The target is an MmcQ/YjbR family DNA-binding protein from Actinomycetota.

Target sequence: MIGPDRLEALALSLPEAAVADLFGADSYRVRGKIFATVPDAEHVRVMLAEPEILALTEEDPETFEAVYWGKRLSAVAVALASVTESELSALLADGWRRKAPARLVRDWDSGAQGMDGREPSATNHGRRRT

Starting binder sequence: NFEEYFDERVKLAEELKKSPEGRKIYDEAMKEFLKKEGLKPEKSFSKDLEETAMRFLDFLFEYRRKALQ

Backbone model:
Amino acid sequence: MIGPDRLEALALSLPEAAVADLFGADSYRVRGKIFATVPDAEHVRVMLAEPEILALTEEDPETFEAVYWGKRLSAVAVALASVTESELSALLADGWRRKAPARLVRDWDSGAQGMDGREPSATNHGRRRT
Amino acid sequence: NFEEYFDERVKLAEELKKSPEGRKIYDEAMKEFLKKEGLKPEKSFSKDLEETAMRFLDFLFEYRRKALQ
């Protein structure tokens, strides 16, 4: 089970990521835009494109649940007890990528290319392990 | 779109909180909103977090508009 300190470390490893309060819950933001929220100790919600959310929920419904704002599919709720760190890091990076300025994303993704062959998920601290 | 509207309102709320006057408006609006909705200021309010946040942001900027009249 991924704990709150580890989740925060993973989220804040992304370039210019910051944490700020949202109704007593942590929210992770880049340049003021929210890419993830922490509604309780057991979940992180990552704002992703609808096709990605649907794919995750179909692939692993025990780990991933669709989150709606009204009738709009807006995020995936990720169960911290069953997600791997590698998978969570990739999802956080995906959420961050959707909200970060394009130049920042390109620099991050370009920096991950040509690294020593480790997983290409973007992080501000470089390499990640599966 | 709705996600962009949400992000914009979140940014405006952070800008509002930067001044003592804006922070006071924010805090007052939060207290009034929670009372109106019957909500408690708890981190464990998870069911409708983002939807509730959007409703608060709409409430906040109407509250601010009235306070500045």

All structures here are predicted, and each verdict on binding is computed from the modelled interface rather than measured.

## Design 1: E51K

The binder's E51, on helix 3, only grazes the target's W69 and G70. Swapping it for lysine is predicted to be neutral, so the starting sequence remains the working design. K51 still just brushes W69, and the charge probably matters little at such a peripheral site.

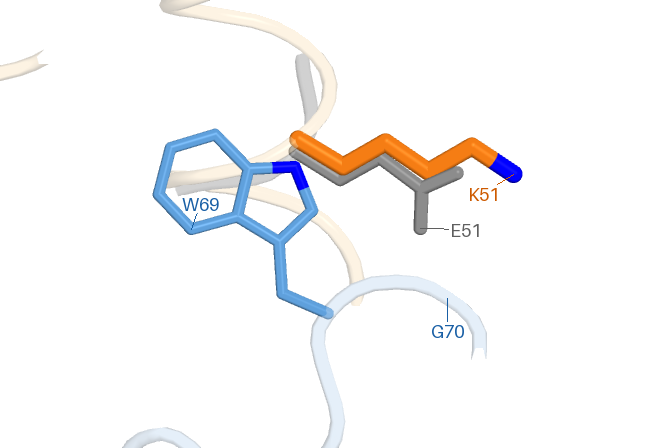
E51K beside the target's W69 and G70, with the old side chain gray, the new one orange and target residues blue. Dashes in these pictures mark polar contacts in a single prediction; the text counts only contacts that most of the models share.

## Design 2: D7R and E14W

Both swaps are on helix 1. D7 packs against the target's K33, hydrogen-bonds to the I34 backbone and forms a salt bridge with K99, while E14 pairs with the target's R29. The combination is predicted to be strongly deleterious, and no reliable bound pose emerges. Removing two acids and putting an arginine beside lysines plausibly spoils the charge match, though either swap could dominate.

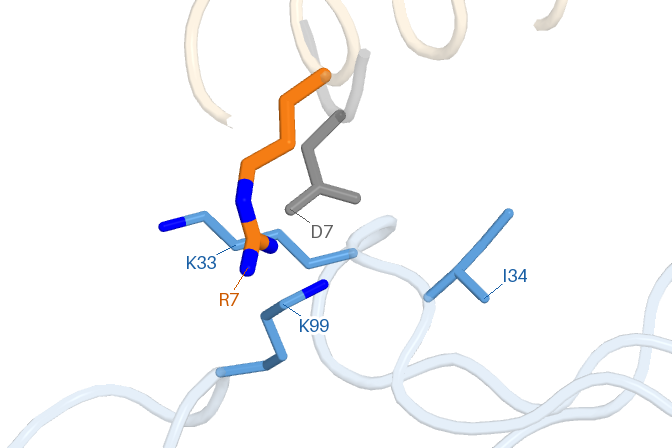
D7R, overlaid on the earlier design's pose, with the target's K33, I34 and K99.

## Design 3: K11L

K11, on helix 1, rests against the target's G32. With leucine there, the design is expected to be a stronger binder, and it becomes the working design. L11 touches both G32 and K33, while the binder's D7 gains packing on K99 and loses its hydrogen bond to I34. A nonpolar side chain likely covers this patch better, and it removes a positive charge next to K33.

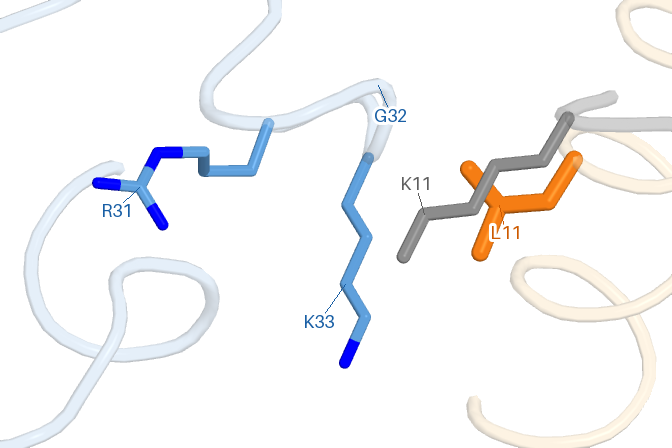
K11L with the target's R31, G32 and K33.

## Design 4: S46A

S46 sits in the loop before helix 3, where it makes only glancing contact with the target's P39, D40 and R45. The swap to alanine is predicted to be neutral and is not kept. A46 packs against P39 and hydrogen-bonds to R45 through its backbone, which suggests that the serine hydroxyl is dispensable.

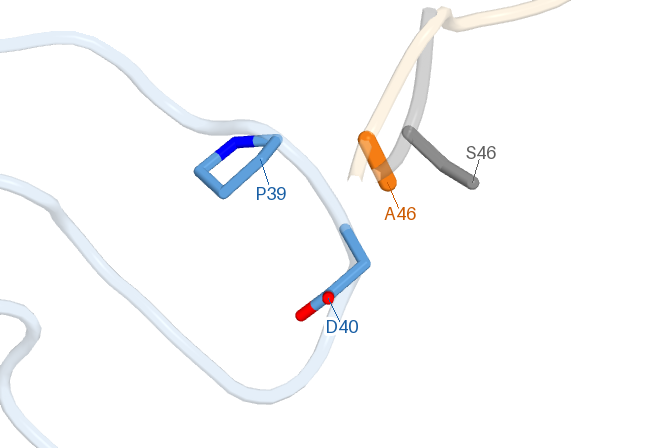
S46A with the target's P39 and D40.

## Design 5: D7Q and L11D

On helix 1, D7 lies against the target's K33 and K99, forming a salt bridge with the latter, and L11 covers G32 and K33. Swapping both gives what is expected to be a weaker binder. Q7 keeps the K33 contact and hydrogen-bonds to the G32 and I34 backbone, but D11 hardly reaches G32, and the binder's E3 stops packing on K99. The lost leucine packing, the lost salt bridge or both may outweigh the new hydrogen bonds.

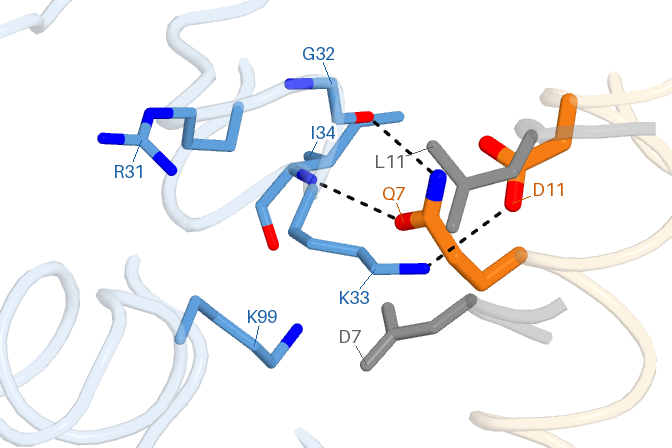
D7Q and L11D with the target's R31, G32, K33, I34 and K99.

## Design 6: F6D

F6 projects from helix 1 onto the target's I34, M47 and W69. Aspartate in its place is predicted to be highly deleterious, leaving no dependable model of the complex. The likely reason is that a short, charged side chain cannot fill this hydrophobic patch and is costly to bury there.

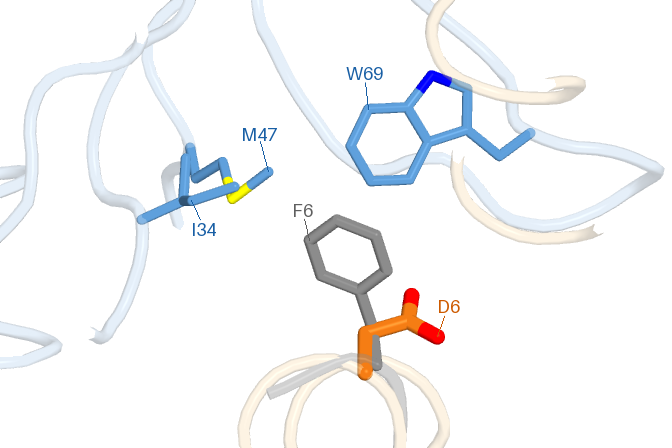
F6D with the target's I34, M47 and W69.

## Design 7: D7E

This swap lengthens the acid that contacts the target's K33 and bridges to K99. The predicted effect is neutral, and D7 stays. E7 retains the salt bridge and K33 contact, and both packs on I34 and hydrogen-bonds to its backbone. Meanwhile the binder's F6 and V10 trade I34 for the target's L22, L57 reaches the target's F23, and E3 loses packing on K99. These shifts seem to balance out.

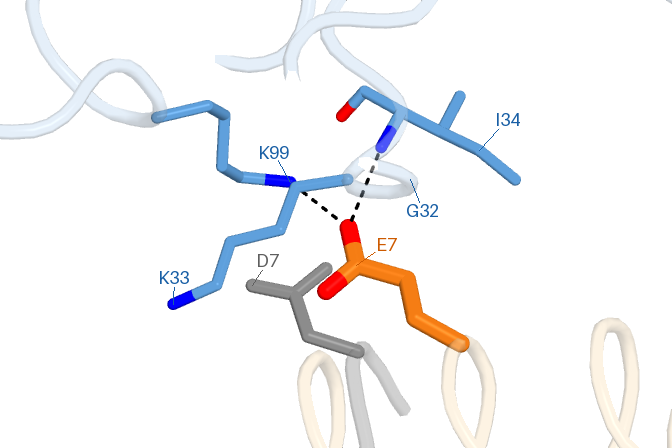
D7E with the target's G32, K33, I34 and K99.

## Design 8: E14Y

E14, on helix 1, forms a salt bridge with the target's R29. The tyrosine variant is expected to bind more weakly than the working design. Y14 lies against G32 instead, and that contact apparently fails to replace the charge pair.

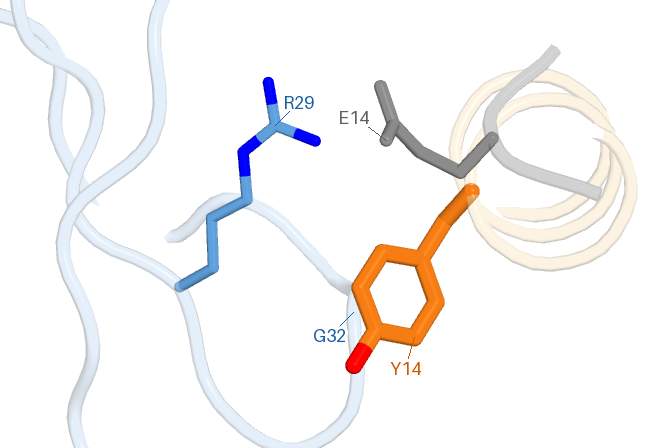
E14Y with the target's R29 and G32.

## Design 9: F6M and E50K

F6 occupies the target's I34, M47 and W69 patch. E50, on helix 3, hydrogen-bonds to the target's T37, packs against T37 and W69, and pairs with R45. Together the swaps are predicted to be severely deleterious, and the binder cannot be placed with confidence. A lysine facing R45 could turn attraction into repulsion, and methionine lacks the flat ring of F6, but their shares of the damage cannot be separated.

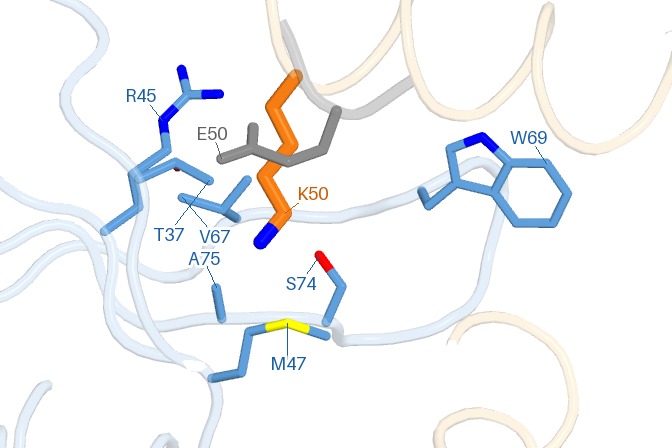
E50K with the target's T37, R45, M47, V67, W69, S74 and A75.

## Design 10: L11N

L11 covers the target's G32 and K33, and asparagine offers a polar side chain of similar size. This swap is predicted to be deleterious. N11 holds no lasting contact with the target, and the binder's L49 loses touch with the target's P39. Since leucine also outperforms lysine here, nonpolar packing is probably what this position contributes.

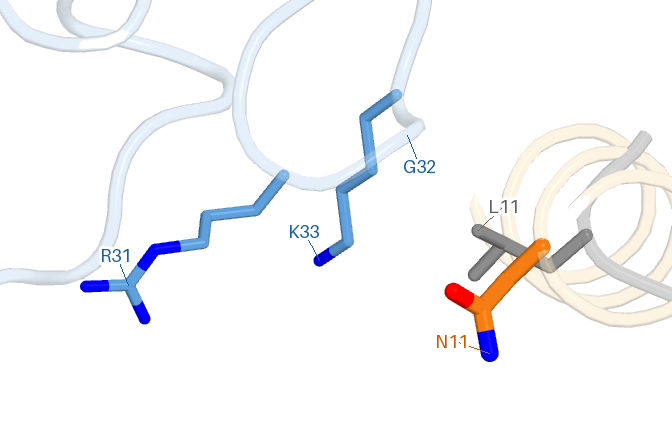
L11N with the target's R31, G32 and K33.

## Design 11: A13M

A13, on helix 1, has no consistent contact with the target. Methionine here is predicted to be beneficial and joins L11 in the working design. M13 reaches the target's F23, although the binder's A53 loses contact with L22. The long, flexible side chain probably helps enclose an aromatic ring that alanine is too short to touch.

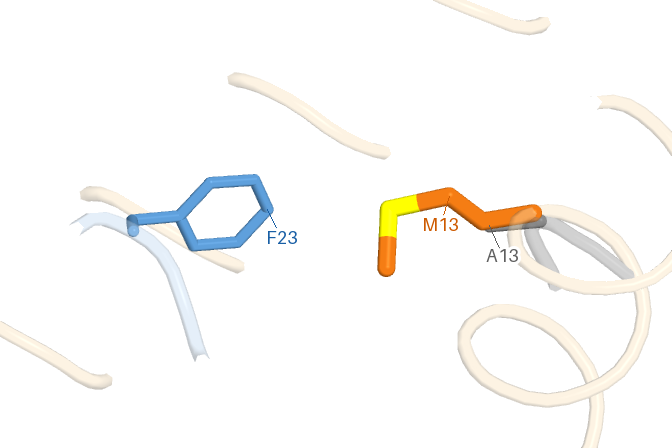
A13M with the target's F23.

## Design 12: F56E

F56, on helix 3, packs against the target's F23. With glutamate there, the design is expected to be a far weaker binder, and no convincing pose is found. Replacing an aromatic partner with a charge likely disrupts the hydrophobic pocket around F23, and it may also unsettle the binder's own core.

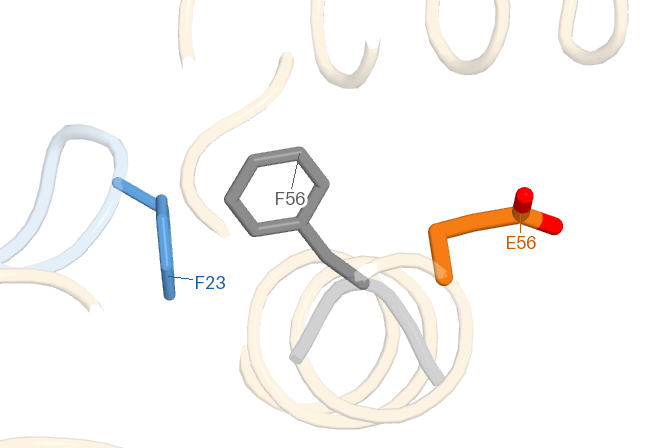
F56E, overlaid on the earlier design's pose, with the target's F23.

## Design 13: A53F

A53, a turn earlier on helix 3, also touches the target's F23. Enlarging it to phenylalanine is predicted to be neutral, so alanine stays. F53 contacts both L22 and F23, and the binder's T52 and S46 gain contacts too. However, M13 loses F23 and L49 loses the target's T37, so the extra bulk appears to trade one set of contacts for another.

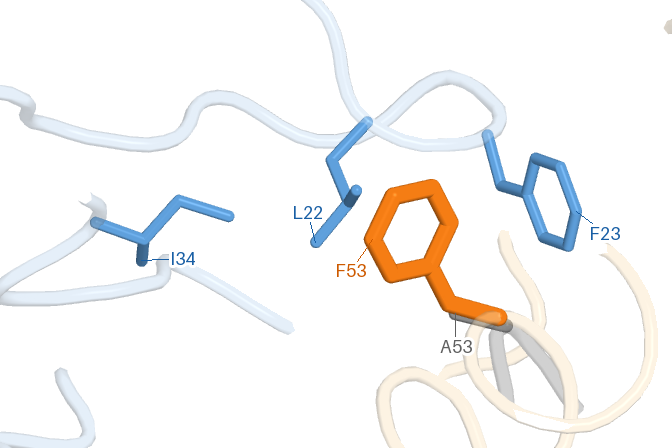
A53F with the target's L22, F23 and I34.

## Design 14: F2H and F45W

F2, at the start of helix 1, lies against the target's W69 and R72, while the binder's loop residue F45 touches the target's F23. The double swap is predicted to be beneficial, and both changes enter the working design.

H2 preserves the packing and adds hydrogen bonds to R72 and S74, and W45 stays on F23. The binder's F6 and V10 gain the target's L22 and D7 regains its hydrogen bond to I34, although E3 and D7 shed some packing. Histidine's polar ring and tryptophan's larger surface are both plausible contributors, but neither is tested alone.

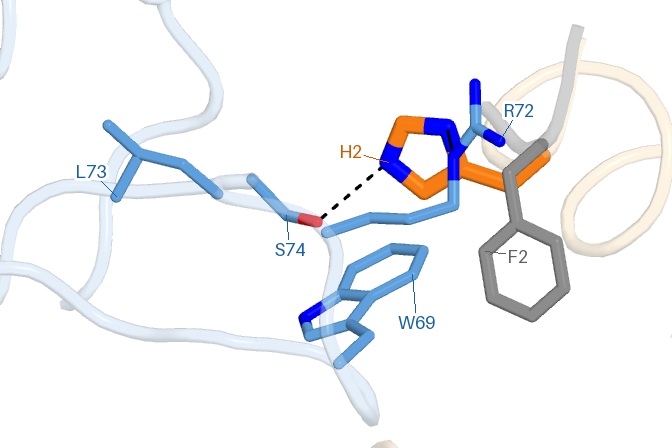
F2H with the target's W69, R72, L73 and S74.

## Design 15: D7N

D7 now touches the target's K33, hydrogen-bonds to the I34 backbone and pairs with K99. Its uncharged counterpart, asparagine, is predicted to be neutral and is not adopted. N7 gives up the salt bridge but keeps the hydrogen bond and packs on K33 and I34, with a few contacts shifting elsewhere. The charge therefore seems optional, at least when these other interactions are available.

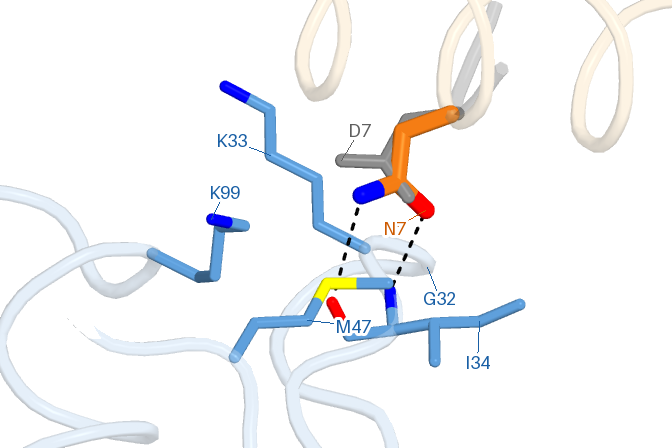
D7N with the target's G32, K33, I34, M47 and K99.

## Design 16: S46I and L49Y

The loop residue S46 skims the target's P39, D40 and R45, and L49, on helix 3, packs against L22, A25 and P39. This pair of swaps is expected to yield a much weaker binder and is dropped.

I46 contacts D40 and makes a backbone hydrogen bond to R45. Y49 keeps leucine's partners, adds T37 and hydrogen-bonds to the L22 backbone. Yet hydrogen bonds disappear between the binder's H2, K47 and E50 and the target's S74, R45 and T37, respectively. The added bulk may nudge the binder out of position, though the contacts do not fully explain so large a drop or show which swap causes it.

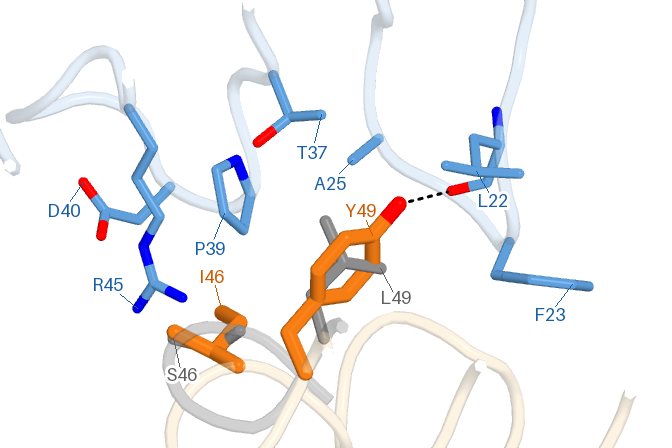
L49Y and S46I with the target's L22, F23, A25, T37, P39, D40 and R45.

## The resulting binder

The best design overall is design 14, which carries F2H, K11L, A13M and F45W. It is expected to be a much stronger binder than the starting sequence, and its interface is modelled with confidence.

Final sequence: NHEEYFDERVLLMEELKKSPEGRKIYDEAMKEFLKKEGLKPEKSWSKDLEETAMRFLDFLFEYRRKALQ

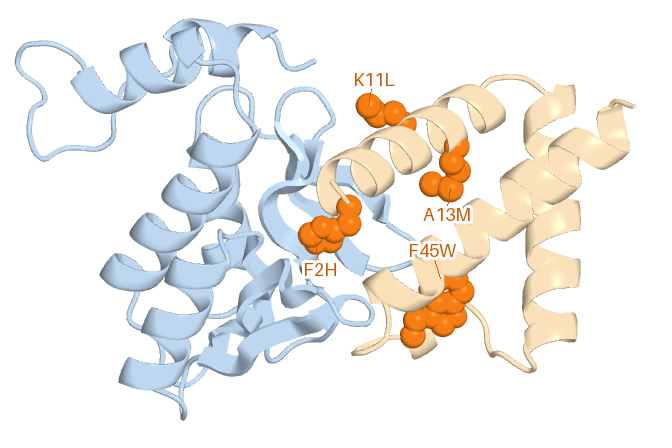
The whole final complex, with the target pale blue, the binder pale orange and the side chains that differ from the start as orange spheres.

## What this target wants

The predictions favor a hydrophobic pocket around the target's F23, lined by the binder's M13, M30, W45, A53, F56 and L57. They also favor F6 against the target's L22, I34 and W69, supported by V10, and leucine at binder position 11 over the target's G32. At the binder's N-terminus, histidine at position 2 can both pack and hydrogen-bond near the target's R72 and S74, though its predicted benefit is seen only together with W45.

Around these contacts, the models favor keeping the binder's acids opposite the target's basic residues: E14 with R29, and probably E50 with R45. E3 pairs with the target's R98 and K99 but is never varied. Binder position 7 accepts aspartate, glutamate or asparagine, while alanine at 46, lysine at 51 and phenylalanine at 53 make little predicted difference.

The predictions argue against acids at binder positions 6 and 56, a small polar residue at 11, and an aromatic in place of E14. On the less certain evidence of paired swaps, they also disfavor positive charge at 7 or 50 and extra bulk at 46 and 49 together.